# Nanobody interface with a metal-dependent transcriptional regulator

## The starting design

The target is a metal-dependent transcriptional regulator, possibly a single domain of it, and the binder is a nanobody.

Target sequence: MDTLLTKRERDCLIAIGDNSAEFPIRLVDLSRIMHIKPPSAIEILKKLEKYNFVARKDGMVVLTADGMEEYHKLLTSHRLFETLFVRMGIDEEKACEEVSSFDFMMEEKTVMDIMAGMGMPKVCPHGKPISDENMH

Starting nanobody: QVQLVESGGGLVQAGGSLRLSCAASGSISSFNYVGWYRQAPGKQREVVATSISGFEDSYADSVKGRFTISRDNDKNTVDLQMNNLKPEDTADYYCRAAGTSALGIYYDYWGQGTQVTVSS

Predicted starting complex, target first:
């Protein structure tokens, strides 16, 4: 994970990943979810395409395999730090807000090292698996 | 567990052609993403070609017009036809297959690689 995302790019990747598991998401729906106008969404998507994180066709958007990998790394980072913050007594909603400001800045190796140091927690405060990338 | 096994690599003269093949040990027809990646010594892995169900195939700028990805779901293979090879194409080539199951479970499989060397 060498790509340095901006907050807007991170939010876009999360929005696509959360909303395109079974079907591609429409550009207009993505724009609405992100509370931005379609031209602004297109500018973000062009950057994500350059990173090979998304593909677009006929107003539809999906993650590539690289995009899916990045999305799951973001989820793991987010859920790990959210778990840490809640364990330290921070309210769940505040933890989610605070963590989303930096989760995309964390190198995967660092996230995995911290997870090991925390005893390999498996579930975040919202009951979601912290890491569920593979079914082997 | 699905295993991906690449074949078809080797030594070839510049301007020549090779066809790489990626065979799966089980059915991967449900994966919506298949692709070929490469990694030259000391370099980061880069995407070469991708095929996403319902989308047009995509290629890195450095290989457009020379490489063609194809799927054969009956043979359960993903192939990469490489034409007009250049020394810069020298790398380990890796097959990847990924997707999400109907239950939302993410799958992402990599092959072990096949070496391609293009001599000038």
């Amino acid at each position: 994970m060498d790509t340095l995302l901006t907050k807007r790019e991170r939010d876009c990747l999360i929005a696509i990943g959360d909303n395109s598991a079974e079907f591609p998401i429409r550009l207009v729906d993505l724009s609405r979810i992100m509370h931005i106008k379609p031209p602004s969404a297109i500018e973000i998507l062009k950057k994500l395409e350059k990173y090979n994180f998304v593909a677009r066709k006929d107003g539809m958007v999906v993650l590539t395999a690289d995009g899916m990998e990045e999305y799951h790394k973001l989820l793991t980072s987010h859920r790990l730090f959210e778990t840490l913050f809640v364990r330290m007594g921070i309210d769940e909603e505040k933890a989610c807000e605070e963590v989303s400001s930096f989760d995309f800045m964390m190198e995967e190796k660092t996230v995995m090292d911290i997870m090991a140091g925390m005893g390999m927690p498996k579930v975040c405060p919202h009951g979601k698996p912290i890491s569920d990338e593979n079914m082997h | 567990q699905v295993q991906l096994v690449e074949s078809g690599g080797g030594l070839v003269q510049a301007g020549g052609s090779l066809r790489l093949s990626c065979a799966a040990s089980g059915s991967i027809s449900s994966f919506n993403y298949v692709g070929w990646y490469r990694q030259a010594p000391g370099k980061q892995r880069e995407v070469v070609a991708t095929s996403i169900s319902g989308f047009e195939d995509s290629y890195a700028d450095s290989v457009k017009g020379r490489f063609t990805i194809s799927r054969d779901n009956d043979k359960n293979t993903v192939d990469l036809q490489m034409n007009n090879l250049k020394p810069e194409d020298t790398a380990d080539y890796y097959c990847r297959a990924a997707g999400t199951s109907a239950l939302g479970i993410y799958y992402d499989y990599w092959g072990q690689g096949t070496q391609v060397t293009v001599s000038s």

Residues are numbered sequentially along each chain, not by an antibody scheme. All structures here are computer models, and binding effects are predicted from them rather than measured.

The nanobody sits across a set of target strands and a neighboring helix. In CDR2, F55 lies against target P24, A55, R56, K57 and V62, and I52 also meets V62. Y33 in CDR1 covers target T64 and A65, while framework Y37 hydrogen-bonds to target D66. In CDR3, R96 forms salt bridges with the helix's D66 and E69, Y106 rests on its M68 and H72, and D108 sits near the similarly charged E69.

This design is the current lead at the outset, and each mutant is built on and compared with the lead of the moment.

## The CDR2 edge and CDR3

With G54D/Y109I, the binder is predicted to bind less tightly. G54 only grazes target K57, and Y109 has no stable partner. The mutant cannot be placed reliably on the target, and neither mutation can be singled out.

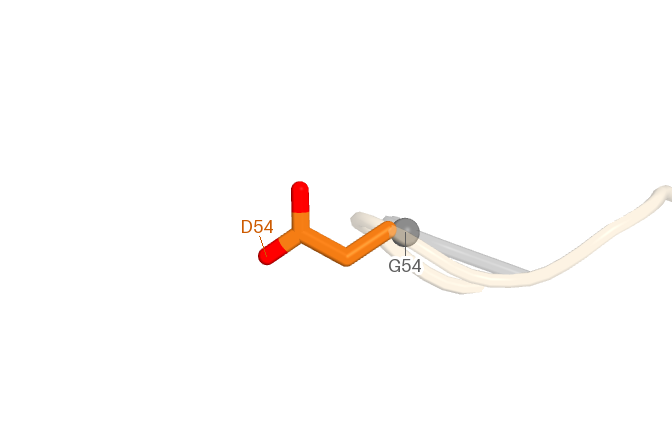
G54D, with the old side chain gray and the new one orange; target residues, blue in these close-ups, are too distant to be drawn here. These views use one predicted model apiece and draw its polar contacts as dashes; the discussion ignores those that don't recur across predictions.

If you make Y106Q, predicted binding goes down. The tyrosine ring lies on target M68 and H72, whereas the glutamine mutant has no dependable binding mode. A flexible polar side chain probably covers this patch of helix poorly.

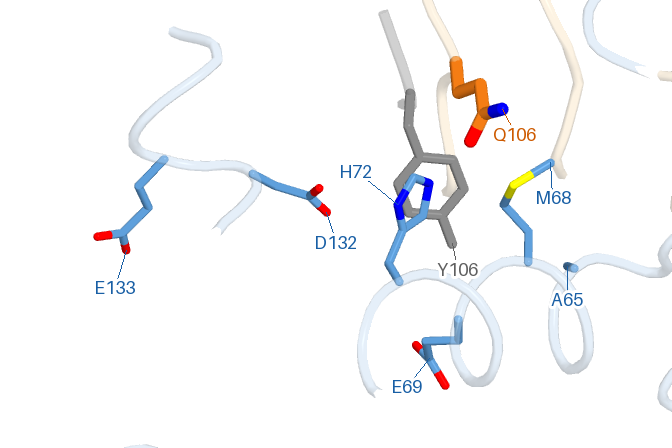
Y106Q with target A65, M68, E69 and H72.

The Y109L mutant's predicted affinity sinks below the current lead's, and its placement is uncertain. Y109, at the base of CDR3, makes no lasting target contact, so the contacts do not explain the loss.

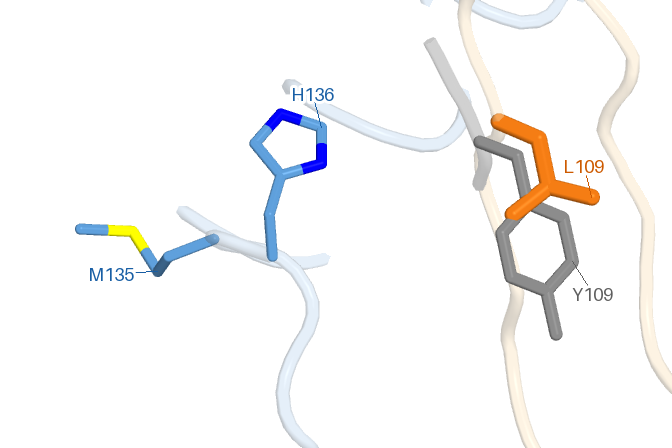
Y109L with target M135 and H136.

In the Y106L mutant, the binder's modeled hold is weaker. Leucine keeps the position hydrophobic, but no clear arrangement replaces tyrosine's contacts with target M68 and H72. Together with Y106Q, this suggests that the flat ring matters.

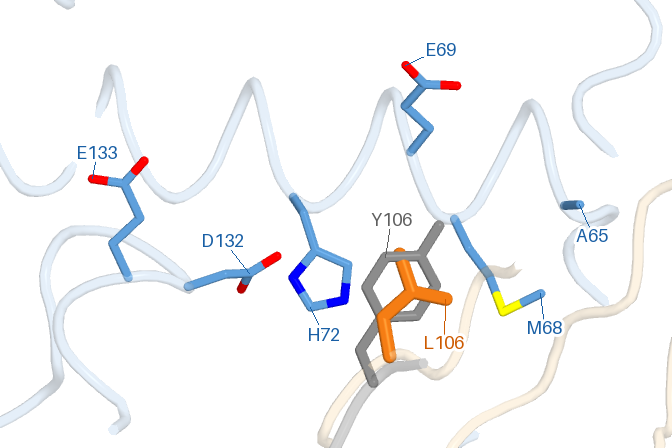
Y106L with target A65, M68, E69 and H72.

Introduced together, A102G/I105G lower the predicted affinity. A102 brushes target E22, I105 has no consistent contact, and the mutant does not settle into a defined position. Two new glycines might loosen CDR3, though their effects are not separated.

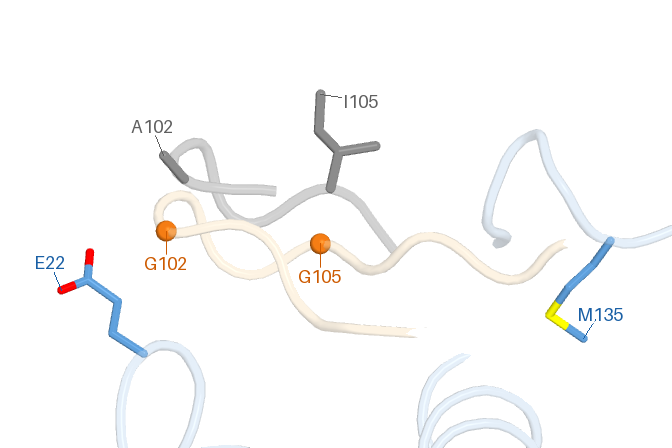
A102G/I105G with target E22 and M135.

## Around the target's helix and strands

When Y33W/G99N is modeled, the complex is destabilized. Y33 covers target T64 and A65, and G99 just reaches M68. The mutant's geometry is unresolved; both mutations add bulk near the helix, and either could crowd it.

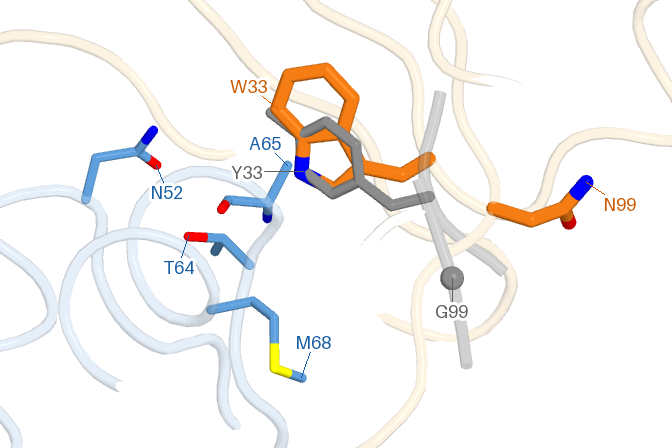
Y33W/G99N with target N52, T64, A65 and M68.

With Y106F, the binder is predicted to bind more tightly. Phenylalanine keeps the contacts with target M68 and H72 and also lies against E69. This site seems to favor an aromatic ring without needing the hydroxyl. The mutant becomes the current lead.

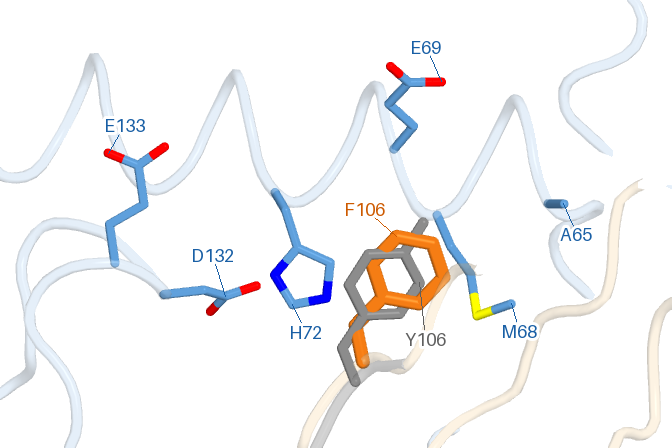
Y106F with target A65, M68, E69 and H72.

If you make F55Q/R96H, predicted binding drops sharply. The pair removes both the ring on the target's strands and the arginine paired with target D66 and E69, leaving no trustworthy placement. Glutamine offers less nonpolar surface, and histidine is shorter than arginine and mostly uncharged, so either could be responsible.

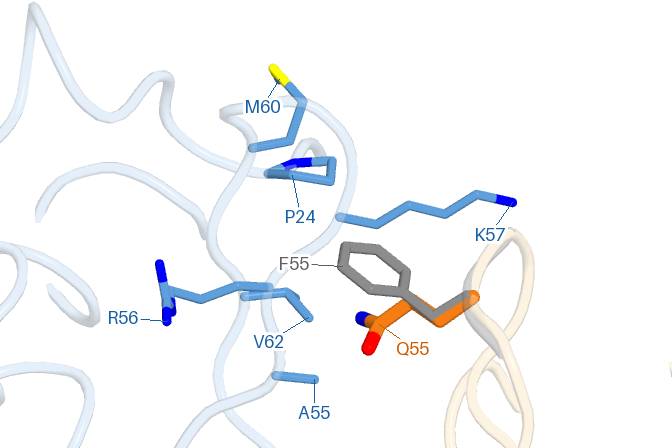
F55Q, laid onto the earlier design's pose, with target P24, A55, R56, K57, M60 and V62.

The I105G mutant's predicted affinity falls far below the current lead's. In this lead, I105 leans on target M135, and with glycine the complex is poorly defined. That hydrophobic contact may help steady CDR3 in this arrangement.

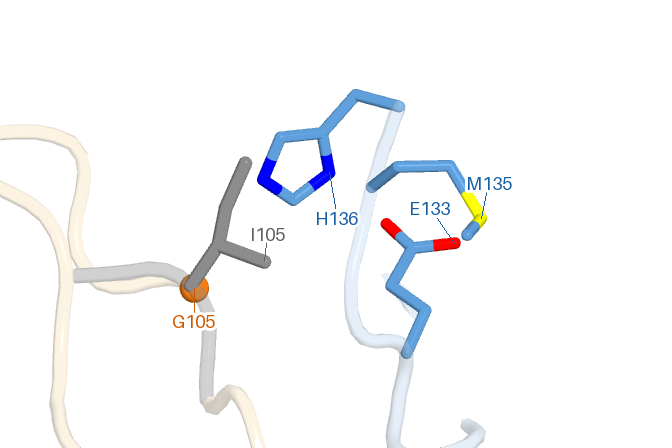
I105G with target E133, M135 and H136.

## The middle of CDR3

In the T100I/Y107W mutant, the binder's modeled hold is stronger. T100 only skims target A21 and M68, whereas I100 nestles against M68, Y71 and H72, a surface that plausibly suits a nonpolar side chain. Neither tyrosine nor tryptophan at 107 makes a stable contact, but neither mutation is tested alone.

The binder also shifts. F55 reaches target M60, E56 forms a salt bridge with target K57, and the L103 backbone hydrogen-bonds to target R79. Framework Y37 and V47 lose their contacts with target D66 and N52, respectively. Both mutations join the current lead.

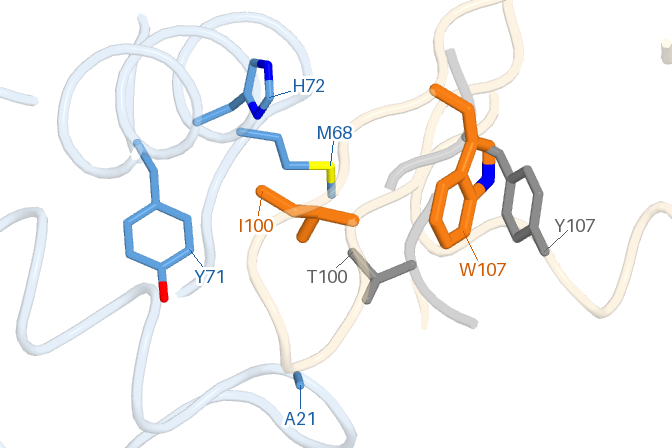
T100I/Y107W with target A21, M68, Y71 and H72.

Introduced into this binder, I105T leaves predicted affinity about the same. After the shift, I105 rests on target P129 and D132, while threonine merely brushes H72. Those isoleucine contacts therefore seem dispensable. The lead keeps I105.

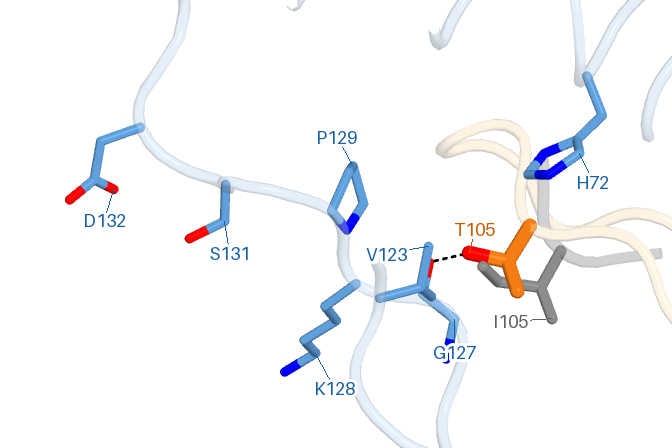
I105T with nearby target residues, including H72, P129 and D132.

When G99L is modeled, the complex is strongly destabilized. G99 passes close to target M68, and the leucine mutant finds no convincing fit. As may be true for asparagine in Y33W/G99N, there could be too little room for a side chain, or the loop may need glycine's backbone freedom.

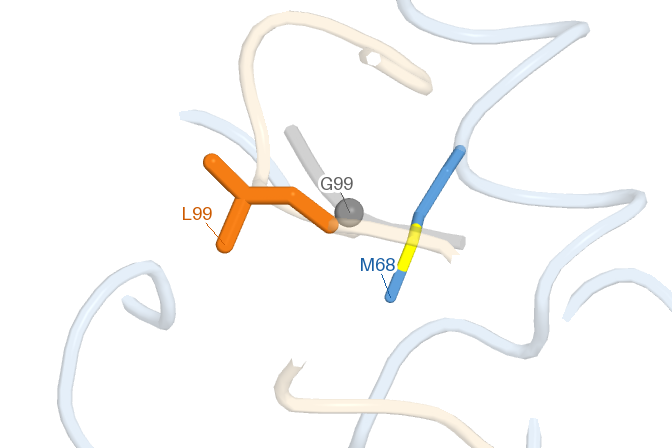
G99L, laid onto the earlier design's pose, with target M68.

## CDR2 and the C-terminal side of CDR3

With G54D/F55Y, the binder is predicted to bind less tightly. G54 grazes target P24, and D54 makes similarly marginal contact with F23 and P24. Y55 stays on target A55, R56 and V62 and hydrogen-bonds to the backbone of R56 and K57, but loses phenylalanine's packing against P24, K57 and M60. The exchange may be unfavorable, or the aspartate may be at fault.

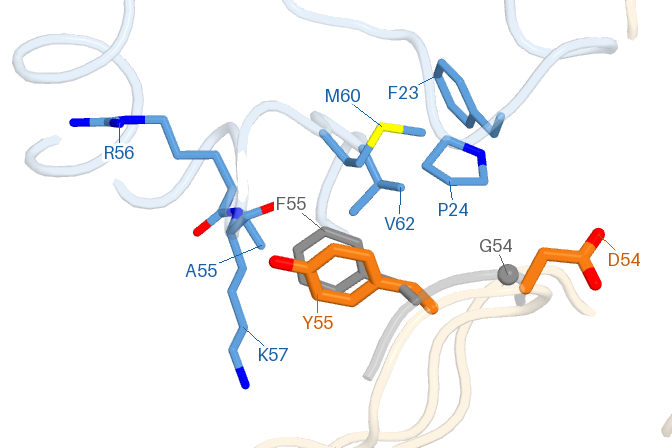
G54D/F55Y with target F23, P24, A55, R56, K57, M60 and V62.

If you make I105G in the current lead, predicted binding goes up. Isoleucine's contacts with target P129 and D132 give way to light touches on H72, D132, M135 and H136. Meanwhile, binder S101 gains a hydrogen bond to the backbone of target M135, and W107 meets target H136.

The same mutation is strongly unfavorable before T100I/Y107W. In the shifted arrangement, where threonine is also tolerated, removing the side chain may let the loop fit the target's C-terminal tail more closely. I105G is carried forward.

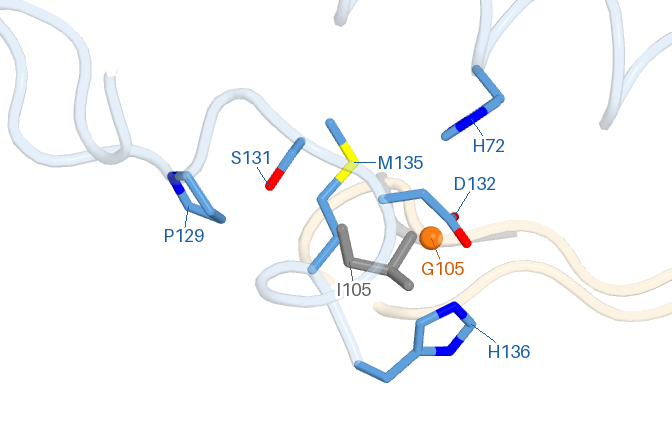
I105G with target H72, P129, S131, D132, M135 and H136.

The S58T/D108N mutant's predicted affinity sinks far below the current lead's. Position 58 has no steady partner with either side chain. N108 removes the like-charge pairing with target E69 and hydrogen-bonds to E133 and, through its backbone, N134.

However, the binder moves. Y37 regains target D66 and I52 reaches T64, but F55 leaves M60 and E56 loses its salt bridge with K57. Those CDR2 losses may outweigh the gains, though the shift cannot be assigned to either mutation.

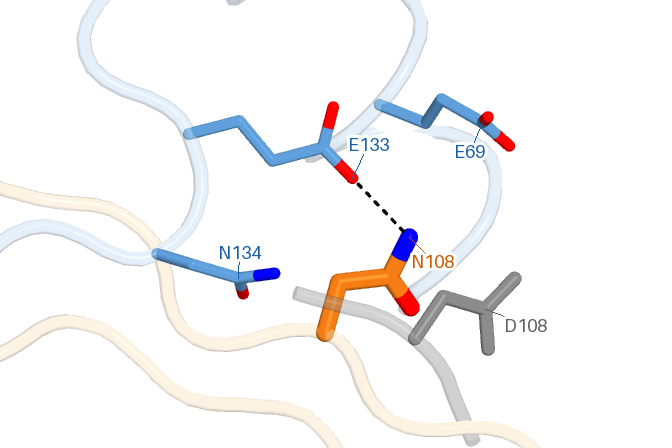
D108N with target E69, E133 and N134.

## What this target wants

The best design carries T100I/I105G/Y106F/Y107W. It is predicted to bind far better than the start, and its modeled interface is moderately confident.

Final nanobody: QVQLVESGGGLVQAGGSLRLSCAASGSISSFNYVGWYRQAPGKQREVVATSISGFEDSYADSVKGRFTISRDNDKNTVDLQMNNLKPEDTADYYCRAAGISALGGFWDYWGQGTQVTVSS

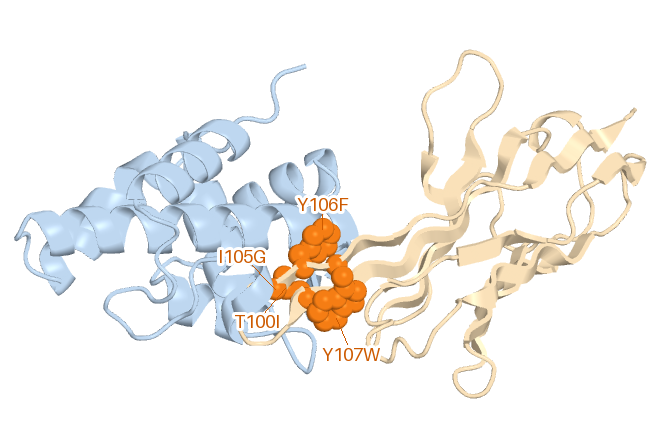
The final complex, with the target pale blue, the binder pale orange and side chains that differ from the start as orange spheres.

On the target's helix, the predictions favor phenylalanine at binder position 106, against M68, E69 and H72, and a nonpolar I100 beside M68, Y71 and H72, introduced together with W107. Binder Y33 covers target T64 and A65, and R96 supplies a positive charge for D66. On the strands, the favored design keeps the hydrophobic F55 and I52, with the acidic E56 opposite target K57.

Toward the target's tail, the predictions favor glycine at 105, but only once I100 and W107 are present. There, binder S101 hydrogen-bonds to the M135 backbone and W107 lies against H136.

The predictions disfavor glutamine or leucine at 106, leucine at 109 and bulk at 99. G54D, changes at F55 or R96, and neutralizing D108 also call for caution, although each appears only within a double mutant.